User: The target is a protein from Photorhabdus luminescens subsp. laumondii TTO1, possibly a single domain. Where does this nanobody sit on it?

Target: MKRLILILTAMLFTANAVAGTRSDDCADINGWNVQQVIQKAEQKGIIKSDNVDISKSASILLNEFPLKHNGRIITLNDGVEGEKLSTEVIKVSLFDKSRNSTVNIIAVTLVSNIECSLTDPSVIVIP

Starting nanobody: QLQLVESGGGLVQAGGSLRLSCTASGSTGSMGWFRQGPGKEREFVAYITRLLGSTYYADSVKGRFTISRDNAKNTLYLQMNSLKSEDTAVYYCAAGGIRGSGLPVWGKGTRVTVSS

A model of the two together, with the target as the first chain:
């Protein structure tokens, strides 16, 4: 328990420092990725987009890690210092006006060191 | 700075067709179309992802509109068929966030008017 908490804290500090000031831009509550999470959640019947109150909603980056195949980071620009792919895990808490309550969603999306919106997210409702 | 320029808007009779284009000044992630009708808030129409080309449509346009993209030309398209008067709006192209900002980038819009 203590060691797991210390690891998570160190990872959060390290991720913020290593990712620089821009890692959170892909998790911005007003950003494209959250808009896609809302649309995906509506497609799955989790929430209606008209019922989301963004001002009472939140999004936080839980983790980001390189997308690898056989130990190598996958890139879009073949063989050069190009667009390096990574996965972001984001917790999105959407306030539902019709239920006056929050729906918590884990979203997994593919990003790069250049762009935030390479694929649509995979979403899972959590308690 | 990424810039988006829409074109192809105009006046069309109900039941008609129109094709919108949006040219981006550079590579983009996911792209989409939104619209704002008179006295209404901006609403989602459709999006398409960069890597897999997955599409999603608002219920109001499913079966009538088709979104597509040509990555070689940095161009997004919206084919609009069976147009209705309620499709009258300014249509905005949007692109997913580039690092440094996670916010959508918006075009200036193109006007579509559907007459009965």
């Amino acid at each position: 328990m203590k060691r797991l908490i210390l690891i998570l804290t160190a990872m959060l500090f390290t991720a913020n420092a290593v990712a620089g000031t821009r890692s959170d831009d892909c998790a911005d509550i007003n950003g494209w990725n959250v808009q896609q999470v809302i649309q995906k959640a509506e497609q799955k019947g989790i929430i209606k987009s008209d019922n989301v109150d963004i001002s009472k909603s939140a999004s936080i980056l839980l983790n980001e890690f390189p997308l690898k195949h056989n130990g190598r980071i996958i890139t879009l620009n073949d063989g050069v210092e190009g667009e390096k792919l990574s996965t972001e895990v984001i917790k999105v808490s959407l306030f539902d006006k019709s239920r006056n309550s929050t729906v918590n969603i884990i979203a997994v999306t593919l990003v790069s060191n250049i762009e935030c919106s390479l694929t649509d997210p995979s979403v899972i409702v959590i308690p | 700075q990424l810039q988006l320029v829409e074109s192809g808007g105009g006046l069309v009779q109900a039941g008609g067709s129109l094709r919108l284009s949006c040219t981006a000044s550079g590579s983009t992630g996911s792209m989409g179309w939104f619209r704002q009708g008179p006295g209404k808030e901006r609403e989602f129409v459709a999006y398409i992802t960069r890597l897999l080309g997955s599409t999603y449509y608002a219920d109001s346009v499913k079966g009538r509109f088709t979104i597509s993209r040509d990555n070689a030309k940095n161009t997004l398209y919206l084919q609009m068929n069976s147009l209705k008067s309620e499709d009258t709006a300014v249509y905005y192209c949007a692109a997913g966030g580039i690092r440094g900002s996670g916010l959508p980038v918006w075009g200036k819009g193109t006007r579509v008017t559907v007459s009965s």

Expert: It covers the target's helical W32, Q36 and Q39 and a loop spanning N113 to D120, with many acidic residues nearby. All structures and binding outcomes here are computed predictions, not measurements. Numbering is sequential along each chain, and residues are the nanobody's unless marked as the target's. Each trial builds on the running best and is compared with it.

User: G96D+P104F: good idea or bad idea for binding?

Expert: Good idea: predicted affinity rises, making this the running best. Where glycine made little contact, D96 hydrogen-bonds to target S117 and the backbone of target C116. F104 lies against target G31 and W32, as proline did. The new bonds may help, but this trial cannot separate the substitutions.

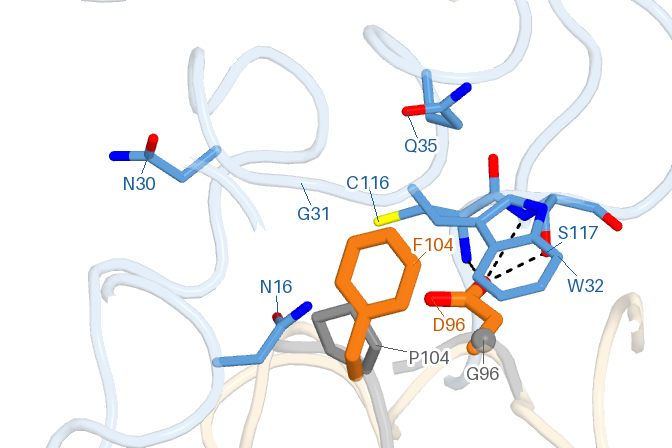
G96D+P104F, with old side chains gray, new ones orange, and target residues including W32, C116 and S117 blue. Dashes in these pictures mark polar contacts in a single prediction; the discussion ignores those that don't recur across predictions.

User: Is S27G+L51R likely to strengthen binding?

Expert: No, predicted binding is far weaker. S27 had little contact to lose. L51 rested against target L76, L118 and T119; R51 pairs with target E83, while R50 loses its salt bridges to target E83 and E115. The neighboring arginines may compete.

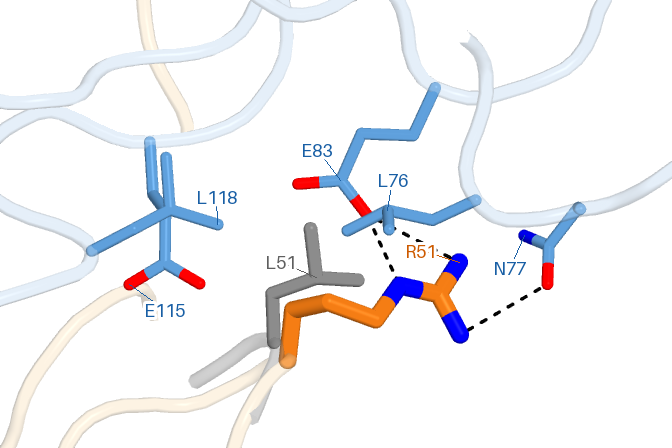
L51R near target L76, E83 and L118.

User: Does Y47R+D96Y tend to improve or spoil binding?

Expert: It tends to spoil it in the predictions. R47 replaces tyrosine's hydrogen bond to target D120 with a salt bridge, but Y96 gives up the hydrogen bonds to target C116 and S117, a plausible cost.

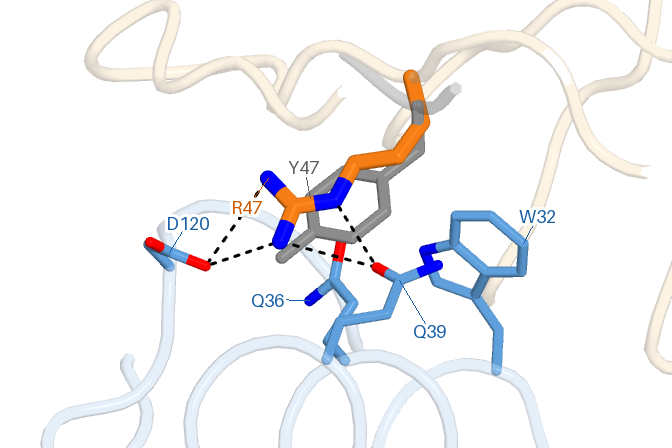
Y47R near target W32, Q39 and D120.

User: S30Y: good idea or bad?

Expert: Bad idea; predicted binding drops sharply. Serine's hydrogen bonds to target S117 disappear, as do those from D96 to the same residue. The ring touches target W32, Q36 and S117, but seems too bulky to preserve that network.

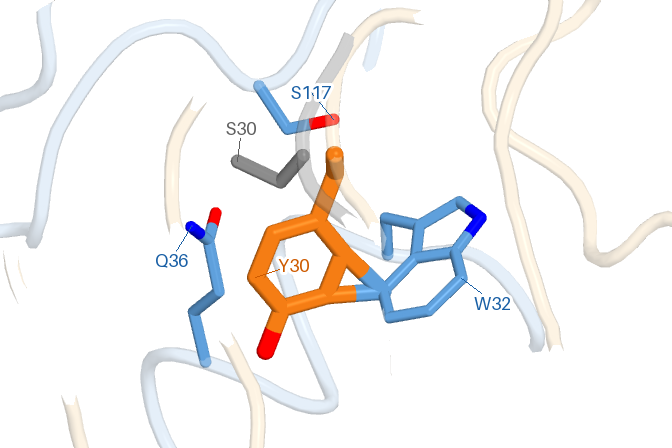
S30Y near target W32, Q36 and S117.

User: Is G29H+A94M likely to strengthen binding?

Expert: No, the prediction is far worse. G29's backbone bonded to target E115, and A94 touched target W32. Larger side chains may crowd the site, but the variant cannot be placed reliably, so the cause is uncertain.

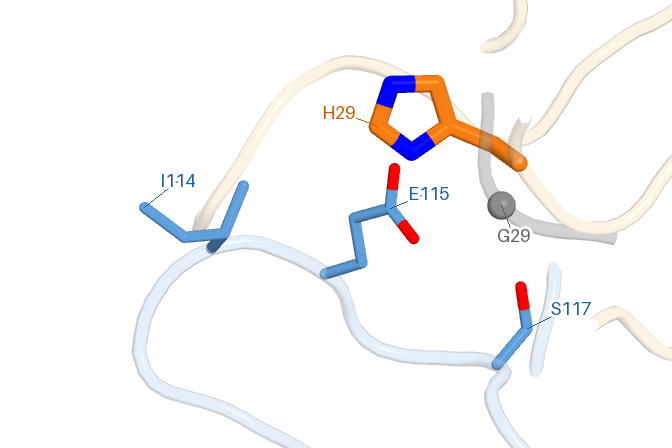
G29H overlaid on the earlier pose, near target I114, E115 and S117.

User: Does Y47H+R50H+L103P improve or spoil binding?

Expert: It spoils predicted binding badly. H50 loses arginine's salt bridges to target D78, E83 and E115, H47 hydrogen-bonds to target Q36 instead of D120, and P103 leaves target D28, N30 and G31. The nanobody also shifts, so blame is hard to assign.

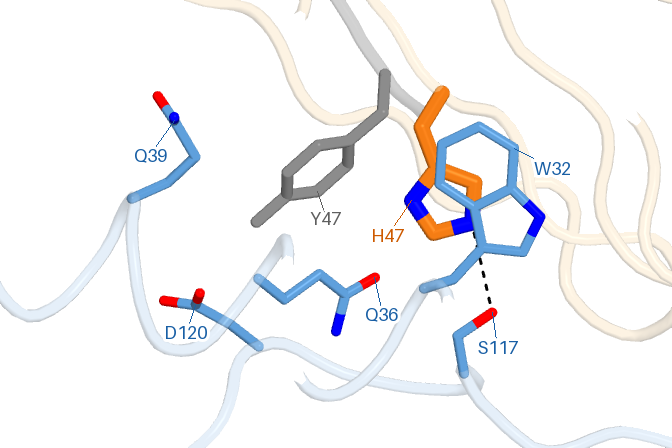
Y47H near target W32, Q36 and D120.

User: R50G+L51I: good idea or bad?

Expert: Bad idea; modelled binding falls steeply, with no dependable binding arrangement. Glycine removes the charge facing the target's acidic patch, and branched isoleucine may disturb the backbone bond L51 made with target L118.

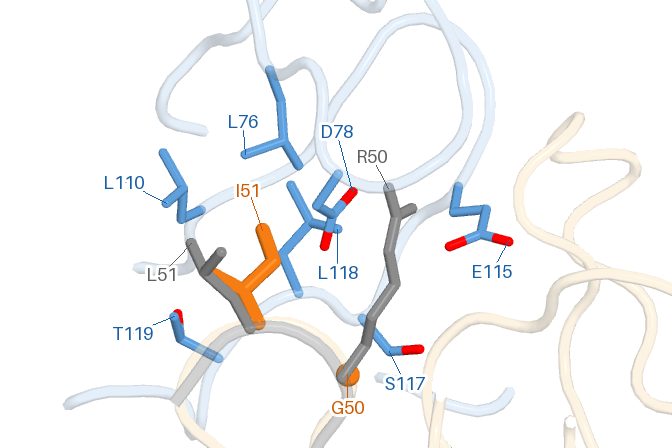
R50G+L51I overlaid on the earlier pose, near target D78, E115 and L118.

User: Is R50K+F104M likely to strengthen binding?

Expert: No, it is predicted to be about neutral, so the running best stands. Of arginine's salt bridges, K50 keeps only that to target E115. M104 retains target G31 and W32 and adds Q35. Preserving positive charge at 50 may limit the cost.

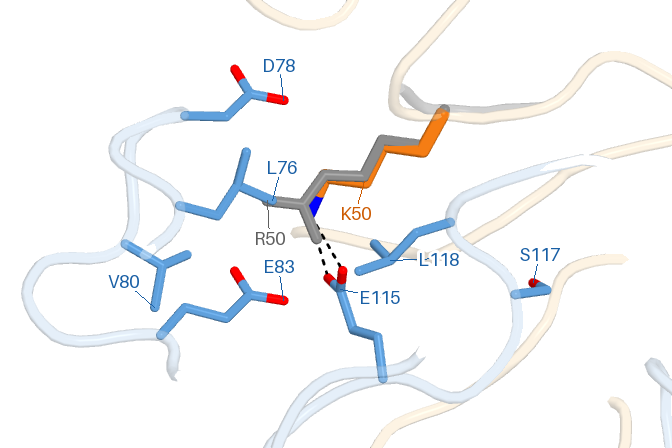
R50K near target D78, E83 and E115.

User: Does F104L tend to improve or spoil binding?

Expert: It is predicted to spoil it. Leucine still touches target G31 and W32, but perhaps fits them less well than phenylalanine. Elsewhere, L51 loses its backbone bond to target L118.

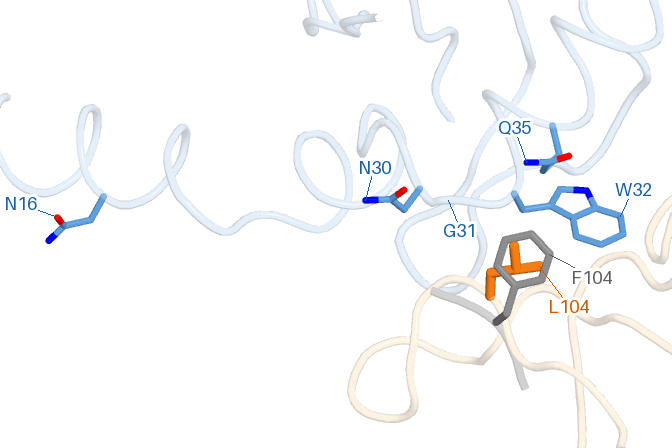
F104L near target G31 and W32.

User: Y56S: good idea or bad?

Expert: Good idea; computed affinity rises, and Y56S joins the running best. Tyrosine leaned on target Q43, whereas serine only grazes target Q39. These contacts do not explain the gain.

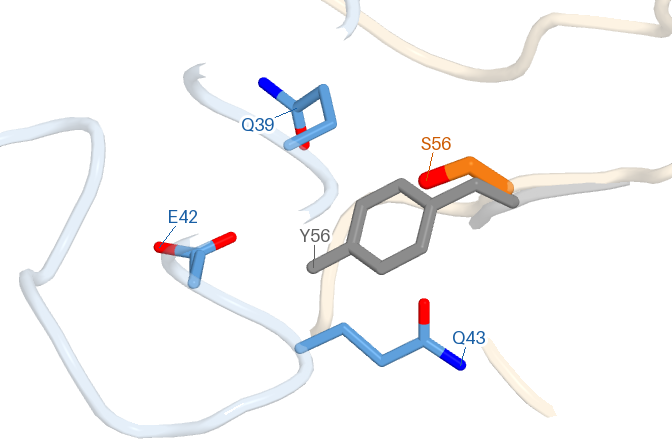
Y56S near target Q39, E42 and Q43.

User: Is Y47H alone likely to strengthen binding?

Expert: No, it is expected to weaken it. Histidine hydrogen-bonds to target Q36 and D120 but lacks tyrosine's packing against target Q39 and D120. Hydrogen bonding alone seems insufficient here.

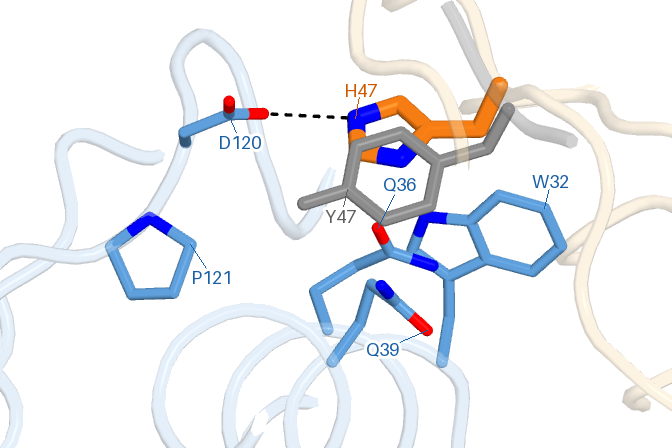
Y47H near target Q36, Q39 and D120.

User: Does Y47F improve or spoil binding?

Expert: It spoils modelled binding. The ring still meets target Q36 and Q39, but without the hydroxyl its bond to target D120 is gone. Together with Y47H, this suggests that tyrosine's ring and hydroxyl both matter.

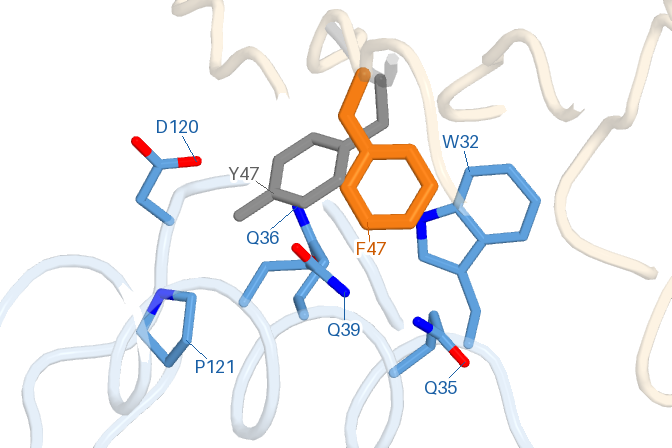
Y47F near target Q36, Q39 and D120.

User: R99L+S101V+L103Y: good idea or bad?

Expert: Bad idea; predicted binding drops. L99 keeps the backbone bond to target I114 but forfeits arginine's salt bridges to target E64 and E88, a likely cost. V101 adds almost no contact, and Y103 loses most of leucine's contact with target D28, N30 and G31.

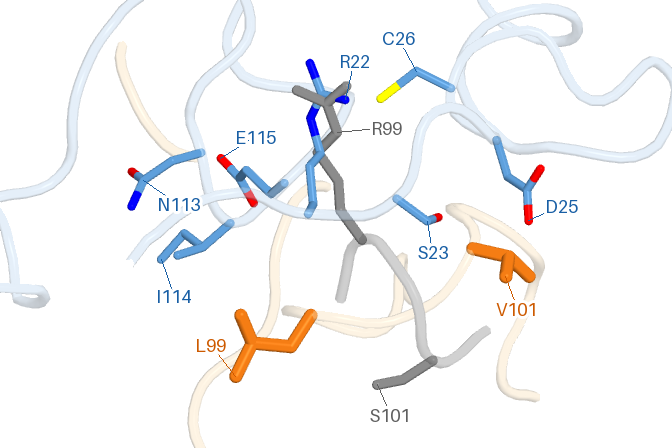
R99L+S101V near target C26 and I114.

User: Is S30R+G100H likely to strengthen binding?

Expert: No, computed binding is much weaker. R30 gains a salt bridge to target D120 but loses serine's bonds to target S117, while H100 loses glycine's backbone bond to target D25. As with S30Y, bulk at position 30 looks costly.

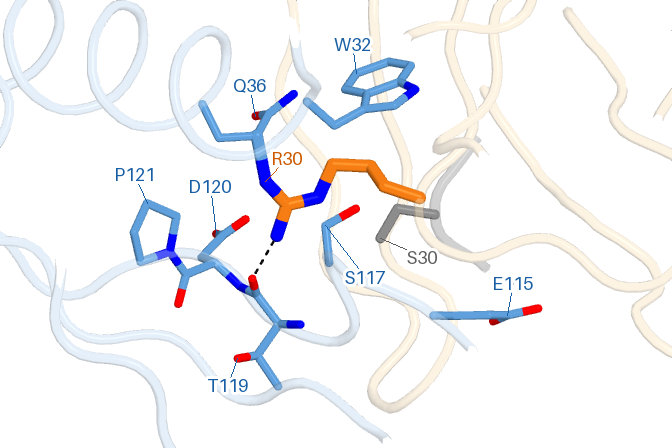
S30R near target W32, S117 and D120.

User: Does M31D+A94I+D96N improve or spoil binding?

Expert: It spoils it severely in the predictions. M31 only brushed target W32; D31 packs there but brings negative charge near target E115. I94 touches target W32 as alanine did, and N96 loses the hydrogen bonds to target C116 and S117. Repulsion and lost bonds may both contribute.

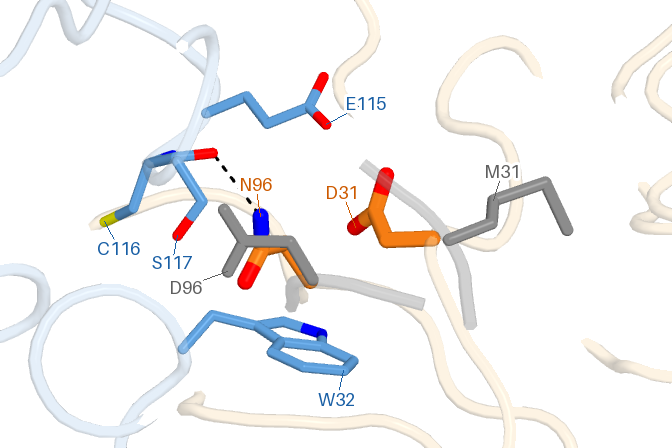
M31D+D96N near target W32, E115, C116 and S117.

User: T49D+L51G+R99Y: good idea or bad?

Expert: Bad idea; predicted binding is far weaker. Aspartate puts a negative charge where T49 met target T119 and the acidic D120, glycine removes the side chain that lay against target L76 and L118, and tyrosine cannot replace R99's salt bridges to target E64 and E88. Any of these could hurt, but the variant has no trustworthy placement on the target, so the cause stays open.

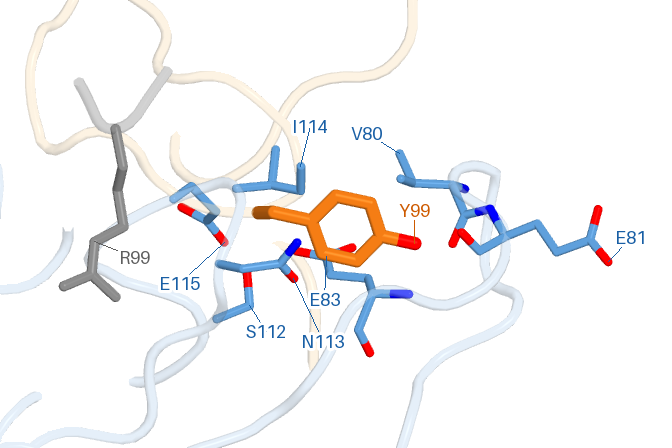
R99Y overlaid on the earlier pose, near target S112, N113, I114 and E115.

User: Is S54T likely to strengthen binding?

Expert: No, probably neutral. Predicted binding holds steady, and the substitution is not kept. Both side chains rest against target D120, so the extra methyl apparently adds little.

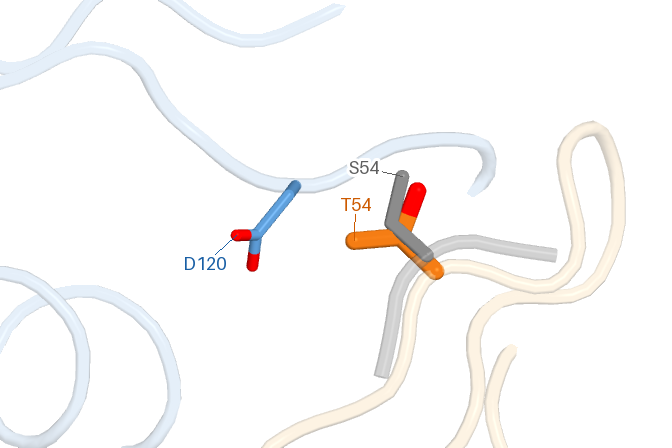
S54T near target D120.

User: Does G29R+G102D+L103K tend to improve or spoil binding?

Expert: It improves predicted binding, and this becomes the running best. R29 forms a salt bridge with target E115, which glycine scarcely reached. K103 keeps leucine's contacts and adds a salt bridge to target D28. Position 102 makes no lasting contact before or after. Complementing the target's negative charge probably helps, though no substitution is tested alone.

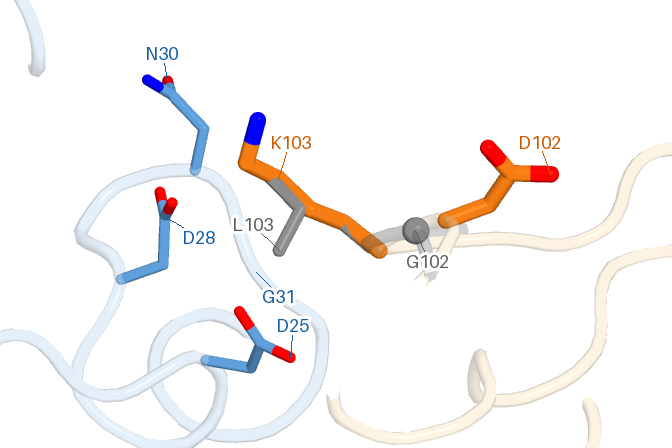
G102D+L103K near target D25, D28, N30 and G31.

User: Which design is best overall?

Expert: The one carrying G29R+Y56S+G96D+G102D+L103K+P104F. It is predicted to bind far better than the start, with a confidently modelled interface.

Final nanobody: QLQLVESGGGLVQAGGSLRLSCTASGSTRSMGWFRQGPGKEREFVAYITRLLGSTSYADSVKGRFTISRDNAKNTLYLQMNSLKSEDTAVYYCAADGIRGSDKFVWGKGTRVTVSS

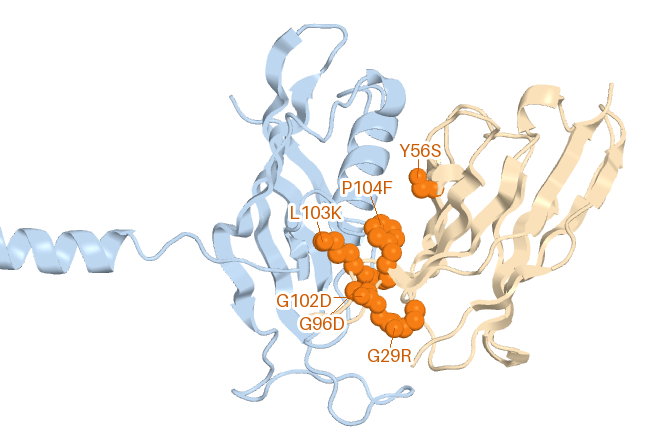
The final complex, with the target pale blue, the nanobody pale orange and substituted side chains as orange spheres.

User: What does this target want from a binder?

Expert: The predictions favor positive side chains facing its acidic residues: R50 at target D78, E83 and E115, R99 at target E64 and E88, and probably R29 at target E115 and K103 at target D28. That evidence comes from combined substitutions, and lysine may also serve at position 50.

They also favor short polar side chains, S30 and D96, bonding to target S117, and tyrosine at 47, with its ring against target Q36 and Q39 and its hydroxyl at target D120. Hydrophobic contact comes from L51 on target L118 and from A94 and F104 on target W32. Serine is preferred to tyrosine at 56, for unclear reasons.

They disfavor bulk at 30, histidine or phenylalanine at 47, leucine at 104, and combinations that remove the charge at 50, 96 or 99. Even on this acidic surface, a new salt bridge seems a poor trade when it displaces existing bonds.